Designing a nanobody against protein-L-isoaspartate O-methyltransferase

A tyrosine on a helix near the N terminus, with arginines and histidines close by, is the landmark of this site on a gammaproteobacterial protein-L-isoaspartate O-methyltransferase. All structures and outcomes here are computed, and none has been tested experimentally.

Target: MQLEHARQRMIYHQIRPWDVSDNRVLETLASVPRERFVPEQFRELAFADTAIPLPCDQTMLKPVIEGRMLQNLDIRQDNKVLVIGTGSGFLTACVARLGGQVISIDIHRELVEIAAAKLADEQIHNVELRTEDYNDFHASSRFDRILVAGSMPIFDARLPEWLQPGGKLVMITGEAPAMEVELVSRDENSYKREILFETVVQSLENVATPEEFKF

Starting nanobody: QVQLVETGGGLVQAGGSLRLSCAASGSTDRIAIIGWFRQAPGKEREFVATIWWDGLLPYYADSVKGRFTISRDNGKNMVYLQMHSLKPEDTAIYYCAAEDVGSADEEDGFAYWGQGTQVTVSS

This is the structural model for those sequences.
């Protein structure tokens, strides 16, 4: 089957060579049907090494970035996970296969509604989707893991406060052309930031920028 | 320059079992993904199962899930397809096929093909 072969080629040739070796992540990427999360007019690009356009002028991350973020986040089956930037729903589906309870938020209602339908079609039921600006988000409890699926020019120190002690988040900070994917690990009273790799991705909406503070 | 030779085909009654073998020779370090395809008379060739050459990530067509198992002998250049609960619709020529590690330059991805082995399932 051409789709299954294309999926295996994506994982083998695009993702695994870039330090994605965790079999749980590889198996998840193999079992979640990425082509069903891509808009129909771009379905032939589902396995291409490119950012795929979504409604609302948004984009999907490249497969290699998705794989590397999932691996470094180290999601466990009993984890409660927050995904900021639902987008297509693909990363949310992957997170749901790796973890326990997932909350996934996006500012765009259209994207949330599309993702909800796709997750239901895939029989993924451990996800609560919300249409919400992350600036207005109220965490009623802390999370074991947080995945931020778009960039932020300025590090947002609120995000580590939403983690349990021992929790981790993966986020992308900075501006083109030099954004950094970061792992943030929380202990009891502090957190540590570690730069994983460089990339360029679309920014989340309504995030702080350096230009907002010029005088 | 990879050669693939299938063996183990034959006639079997419905509900029976059969094990296909694929022996790889030549530049086997060029193999990335390897697997099985089948073609019934008058039909298009269809995917059956694949596995990475290092033994990871077995994958199956929906029509064979739970009945067929693909495996690789880590110490040998062999790939196996263990078939159980065979049905008349499994009757086909079964081909071993492999992707080259440089397949990003290949149109179809599967550069190496065996000659095929006939499997016939009688009712």
């Amino acid at each position: 089957m051409q789709l299954e072969h294309a999926r295996q080629r994506m994982i083998y040739h695009q993702i695994r060579p870039w330090d994605v070796s965790d079999n749980r992540v590889l198996e998840t990427l193999a079992s979640v049907p990425r082509e069903r999360f891509v808009p129909e007019q771009f379905r032939e690009l589902a396995f291409a090494d490119t950012a795929i356009p979504l409604p609302c002028d948004q984009t999907m991350l490249k497969p290699v970035i998705e794989g590397r973020m999932l691996q470094n986040l180290d999601i466990r089956q009993d984890n409660k996970v927050l995904v900021i930037g639902t987008g297509s729903g693909f990363l949310t589906a992957c997170v749901a296969r790796l973890g326990g309870q997932v909350i996934s938020i996006d500012i765009h209602r259209e994207l949330v509604e599309i993702a909800a339908a796709k997750l239901a079609d895939e029989q993924i039921h451990n996800v609560e989707l919300r249409t919400e600006d992350y600036n207005d988000f109220h965490a009623s409890s802390r999370f074991d893991r947080i995945l931020v699926a778009g960039s932020m020019p300025i590090f947002d120190a609120r995000l580590p406060e939403w983690l349990q002690p021992g929790g981790k988040l993966v986020m992308i900070t900075g501006e083109a052309p030099a954004m950094e994917v970061e792992l943030v690990s929380r202990d009891e009273n502090s957190y540590k930031r570690e730069i994983l790799f460089e990339t360029v991705v679309q920014s989340l909406e309504n995030v702080a920028t350096p230009e907002e503070f010029k005088f | 320059q990879v050669q693939l030779v299938e063996t183990g085909g034959g006639l079997v009654q419905a509900g029976g079992s059969l094990r296909l073998s694929c022996a790889a020779s030549g530049s086997t370090d060029r193999i990335a993904i390897i697997g099985w395809f089948r073609q019934a008379p008058g039909k298009e060739r269809e995917f059956v199962a694949t596995i990475w050459w290092d033994g990871l990530l077995p994958y199956y067509a929906d029509s064979v899930k739970g009945r067929f198992t693909i495996s690789r002998d880590n110490g040998k250049n062999m790939v196996y397809l263990q078939m159980h609960s065979l049905k008349p619709e499994d009757t086909a020529i079964y081909y071993c096929a492999a992707e080259d590690v440089g397949s990003a330059d290949e149109e179809d991805g599967f550069a190496y093909w065996g000659q095929g082995t006939q499997v016939t399932v009688s009712s």

Numbering runs sequentially along each chain, with no antibody scheme. Changes are always in the binder, and "the parent" is the best design so far.

1. The first design changes L to T at position 56 and Y to L at 59, both in CDR2, and A to P at 104 in CDR3. The starting nanobody has no reliable pose, so there are no old contacts to describe. The changes leave it a stronger predicted binder, and this becomes the parent. T56 grazes target N23 and L26, L59 rests on target Q8, and P104 lies against target H13 with a backbone hydrogen bond to R9. Proline may steady the loop, but the three changes share the credit.

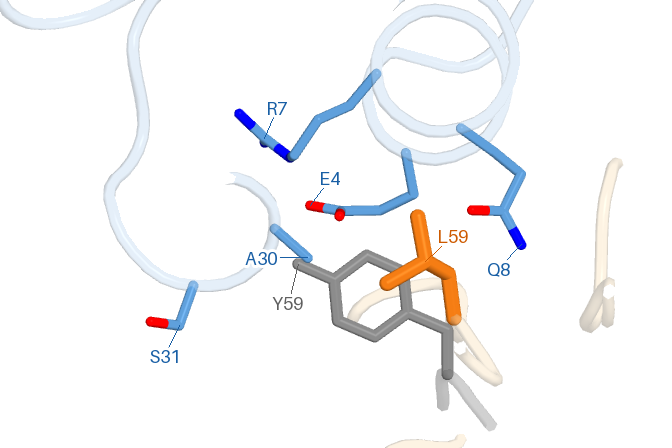
Y to L at 59 near target E4, R7, Q8 and A30, with the old side chain gray, the new one orange and target residues blue. In every panel, a dashed line is a polar contact in that particular model; the description keeps to bonds found in a majority of the models.

2. Next come L to Y at position 57, D to E at 108 and G to L at 109. L57 packs against target I11, L26, E27 and A30, with a backbone hydrogen bond to Q8; the other two only brush target M1, H5 and R9. The predicted binding call is a large loss. No dependable pose remains. Tyrosine may be too big for leucine's niche, though either CDR3 change could be responsible.

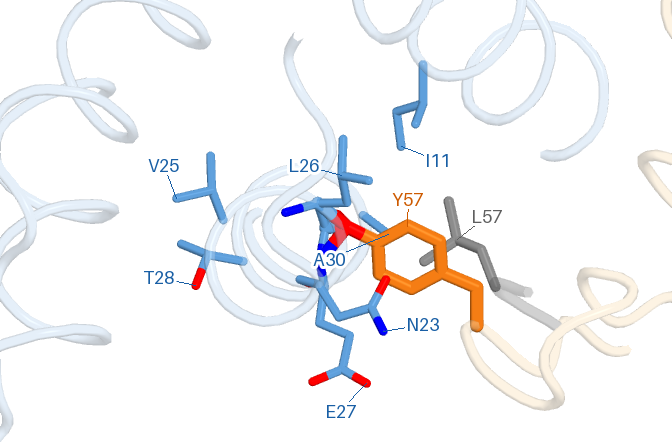
L to Y at 57 beside target I11, L26, E27 and A30.

3. This design has T to F at position 56, P to H at 104 and G to E at 109. T56 and G109 make glancing contacts, while P104 meets target R9 and H13. Relative to the parent, the modelled association is much weaker, with no settled placement. Each new side chain is bulkier, so crowding is plausible, as is altered loop shape.

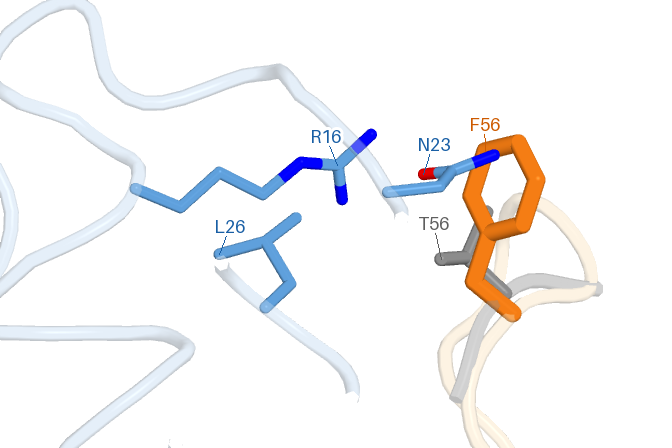
T to F at 56 near target R16, N23 and L26.

4. Here the changes are L to P at position 57, L to Y at 59 and P to G at 104. Both leucines touch target Q8, and the proline touches R9 and H13. The result is a far weaker predicted binder without a clear pose. Proline at 57 removes a backbone NH, which may cost the hydrogen bond to target Q8, and glycine may loosen CDR3.

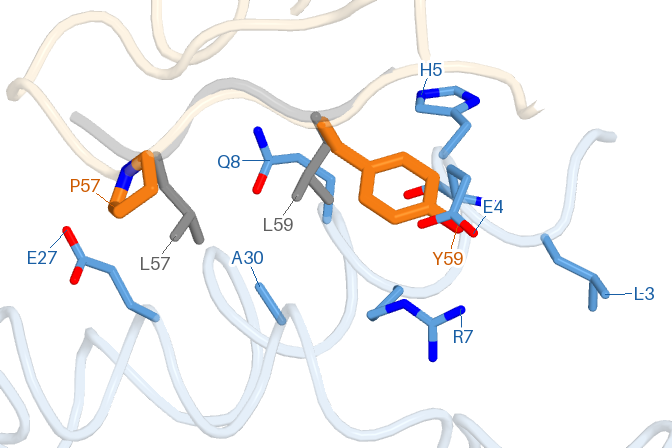
L to P at 57 and L to Y at 59, overlaid on the parent's pose near target R7, Q8, E27 and A30.

5. Now take T to L at position 56, E to Y at 99 and F to H at 110. T56 is peripheral, F110 leans on target H5, and E99 hydrogen-bonds to target H5 and H13 and forms a salt bridge with R9. The computed call is a heavy loss, and the pose becomes uncertain. I suspect the missing carboxylate, since tyrosine cannot balance arginine's charge, but that change is not isolated.

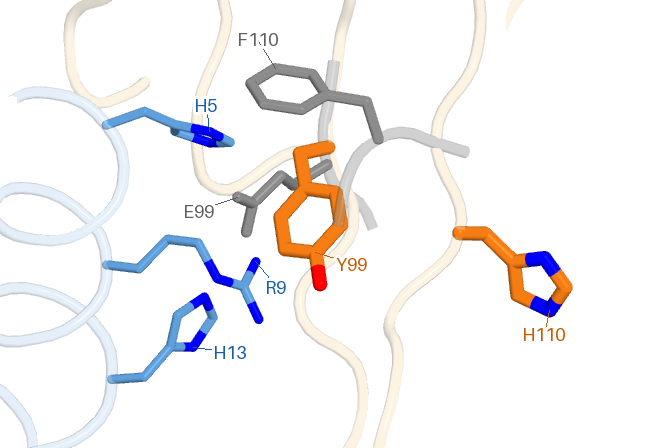
E to Y at 99 and F to H at 110, overlaid on the parent's pose by target H5, R9 and H13.

6. This one makes I to D at position 51, L to T at 57 and F to Y at 110. I51 just reaches target Q8, L57 sits among target I11, L26, E27 and A30, and F110 covers target H5. The predicted association weakens sharply, leaving no trustworthy pose. All three changes add polarity, which may spoil packing at the interface or within the nanobody.

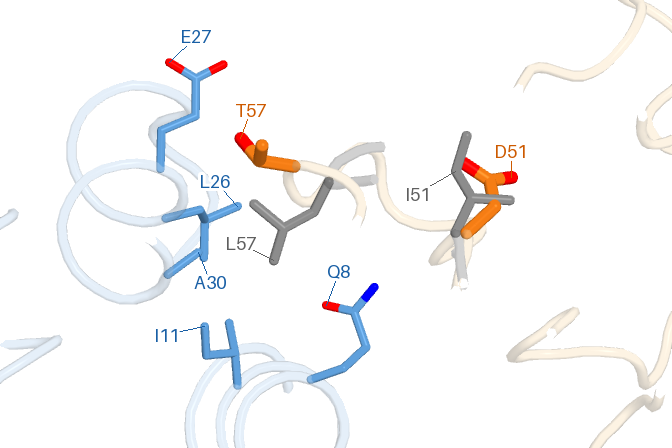
L to T at 57 and I to D at 51, overlaid on the parent's pose near target Q8, I11 and L26.

7. L to I at position 57 is tried alone, at the same niche by target I11, L26, E27 and A30. It leaves an about equally good predicted binder, so the parent stays. I57 keeps the backbone bond to target Q8 and the packing on L26 and E27. It loses target I11 and A30, and binder I33 no longer packs on target R9. A similarly sized hydrophobe apparently suffices.

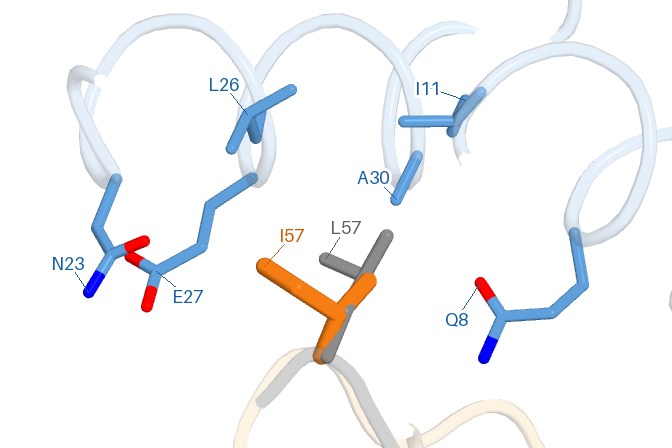
L to I at 57 among target Q8, I11, L26, E27 and A30.

8. The next set is I to V at position 34 in CDR1, L to Y at 59 and G to S at 102. Only L59, on target Q8, has a steady contact. The predicted call is a large loss, with no convincing pose. Tyrosine may fit poorly at 59, although the other changes could reshape their loops indirectly.

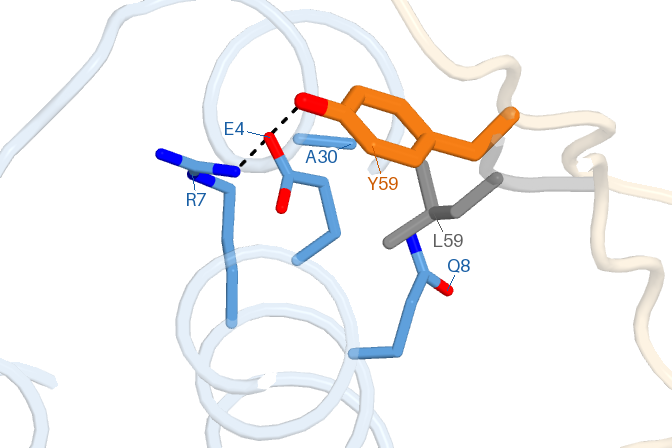
L to Y at 59 near target E4, R7, Q8 and A30.

9. L to P at position 59 singles out that leucine on target Q8. Against the parent, the modelled association is far weaker and the placement is unresolved. Proline has less reach and restricts the backbone, so lost packing and a distorted strand are both possible.

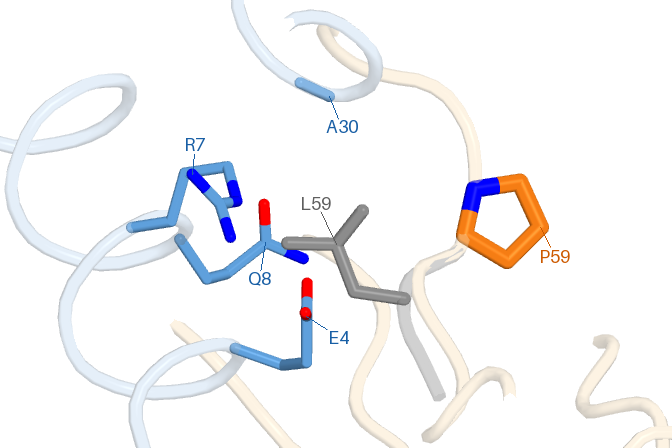
L to P at 59, overlaid on the parent's pose near target E4, R7, Q8 and A30.

10. W to F at position 52 replaces a CDR2 ring that hydrogen-bonds to target Q8 and packs on Q8, I11, Y12, R16 and L26. This leaves a weaker predicted binder with no firm pose. Phenylalanine is smaller and lacks the indole NH, either of which may matter in this parent.

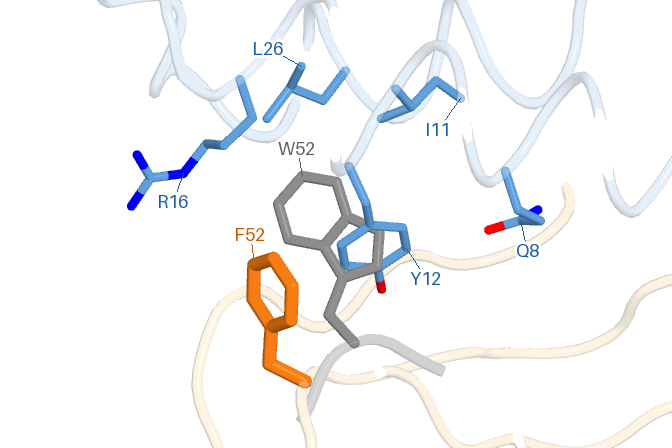
W to F at 52 among target Q8, I11, Y12, R16 and L26.

11. This design combines L to V at position 59, P to I at 104 and F to M at 110, whose old side chains touch target Q8, H13 and H5 respectively. The computed call is a steep loss, without a reliable pose. Keeping these positions nonpolar seems insufficient, though no single change can be blamed.

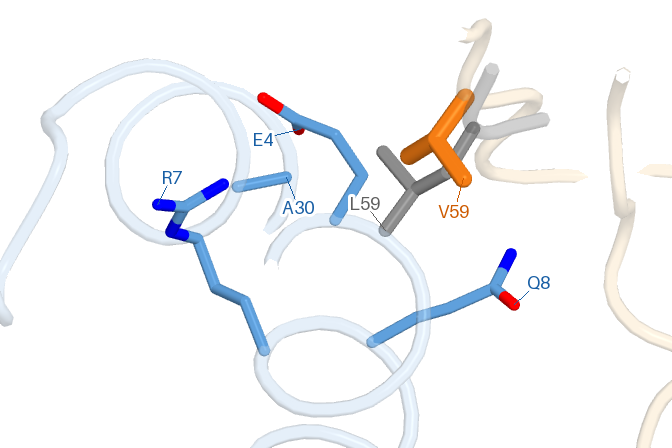
L to V at 59 near target E4, R7, Q8 and A30.

12. V to E at position 101 alters a CDR3 residue that only skims target Y12. The predicted association strengthens, and this becomes the parent. E101 packs on and hydrogen-bonds to target Y12 and forms a salt bridge with R16, while binder E99 gains packing on target H13. Glutamate probably supplies the reach and charge that valine lacks.

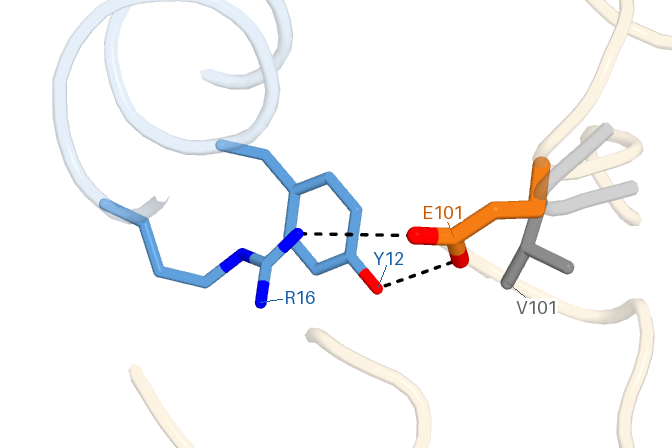
V to E at 101 beside target Y12 and R16.

13. Next are W to F at position 52, L to Y at 59 and P to A at 104. The tryptophan spans target Q8 to R16, the leucine meets Q8, and the proline meets R9 and H13. They leave a much weaker predicted binder whose pose is undetermined. Every design with Y59 has lacked a clear pose, but that change is never tested alone.

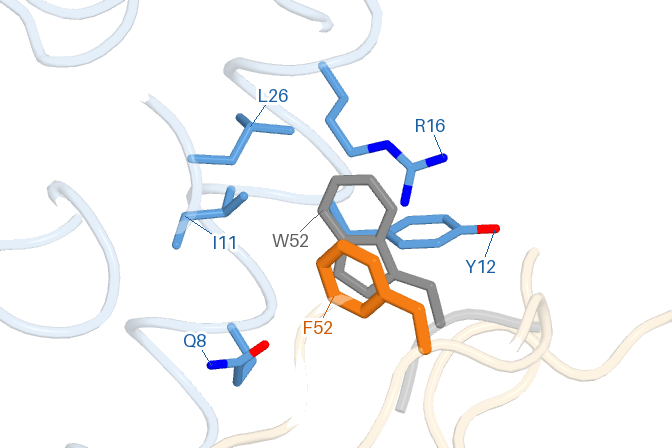
W to F at 52 near target Q8, I11, Y12 and R16.

14. This design has W to F at position 52, L to I at 57 and F to L at 110. The old residues both hydrogen-bond to target Q8 and pack near I11 and L26 in the first two cases, and cover target H5 in the third. The predicted call is a large gain, and all three carry forward. F52 packs on target Q8, I11, Y12 and R16 without the hydrogen bond. I57 keeps its backbone bond and packs on target N23, L26 and E27, and L110 stays on H5.

Elsewhere, binder D54 replaces E101 as the salt-bridge partner of target R16, and binder R45 replaces F47 in a backbone bond to target Q2. Binder I33 gains target H5, and binder D62 no longer sits near the like-charged target E4. The interface seems to resettle as a whole. F52 and I57 each brought no gain alone, and L110 is never isolated, so the credit goes to the combination.

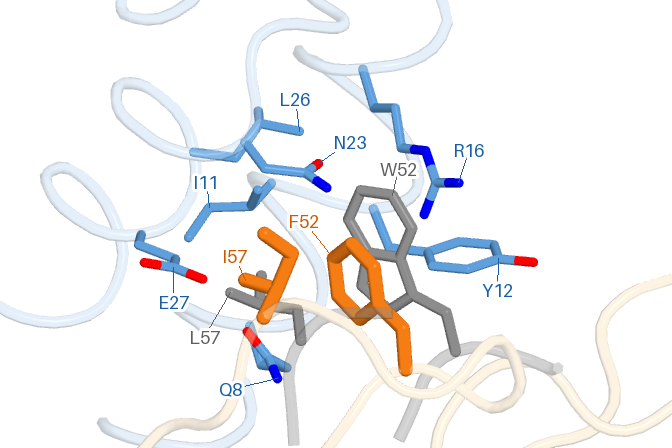
W to F at 52 and L to I at 57 near target Q8, Y12, R16, L26 and E27.

15. G to F at position 109 puts a ring where glycine just grazes target M1. Relative to the parent, the modelled association weakens. F109 packs on target M1, H5 and R9, so the added contacts do not explain the result. The loop may need glycine's flexibility.

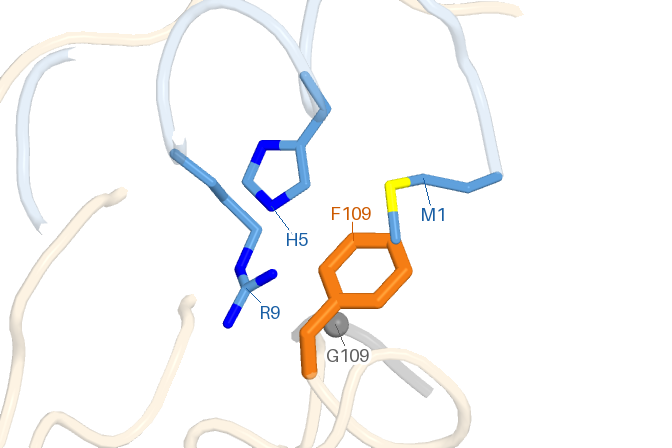
G to F at 109 beside target M1, H5 and R9.

16. Here we have A to F at position 32, I to L at 57 and L to F at 59. A32 touches target Y12, I57 meets target Q8, N23, L26 and E27, and L59 now packs on target E4, R7, Q8 and A30. The changes leave a far weaker predicted binder with no assured pose. Leucine at 57 served in earlier parents, so crowding by the new rings is the likelier cause.

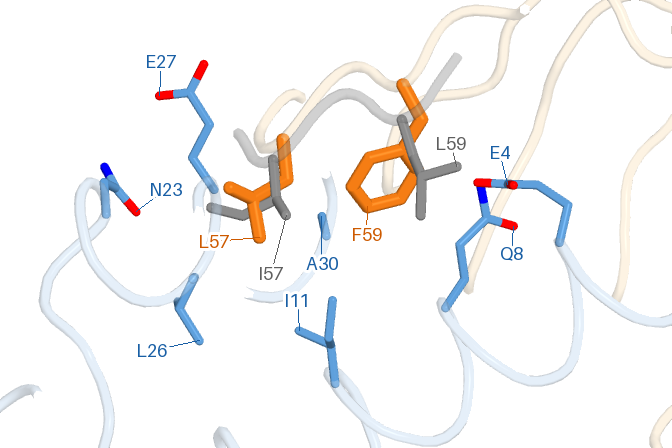
I to L at 57 and L to F at 59 near target E4, Q8, L26, E27 and A30.

The best overall is design 14, with a confident modelled interface and far better predicted binding than the start. It carries F52, T56, I57, L59, E101, P104 and L110.

Final sequence: QVQLVETGGGLVQAGGSLRLSCAASGSTDRIAIIGWFRQAPGKEREFVATIFWDGTIPLYADSVKGRFTISRDNGKNMVYLQMHSLKPEDTAIYYCAAEDEGSPDEEDGLAYWGQGTQVTVSS

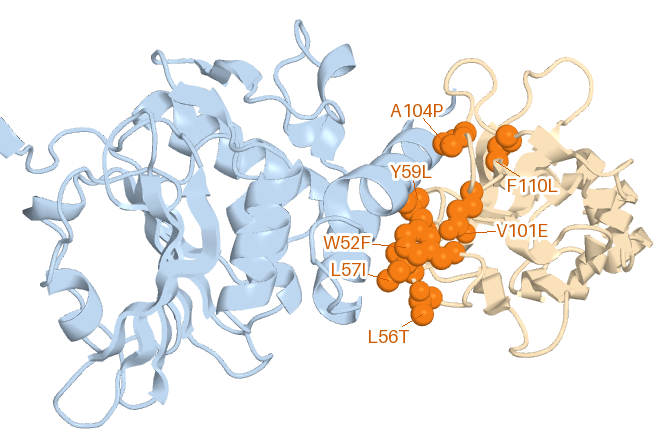
The final complex, with the target pale blue, the binder pale orange and side chains that differ from the start as orange spheres.

The predictions favor hydrophobic packing along the target's N-terminal helix and its neighbor. Binder F52 covers target Q8, I11, Y12 and R16, though it is favored over tryptophan only alongside I57 and L110. Binder 57 suits isoleucine or leucine, with its backbone bonded to target Q8, and 59 suits leucine. Binder A32 and I33 meet target Y12, P104 meets H13, and L110 joins framework F37 and F47 around target H5.

Around that packing, the predictions favor acidic side chains: binder E99 at target H5, R9 and H13, E101 at Y12, D54 at R16 and D62 at R36. They disfavor proline at binder 59 and phenylalanine at 109. Aromatics at 32, 57 or 59, and replacing E99 or P104, also look risky, although that evidence comes only from combined changes.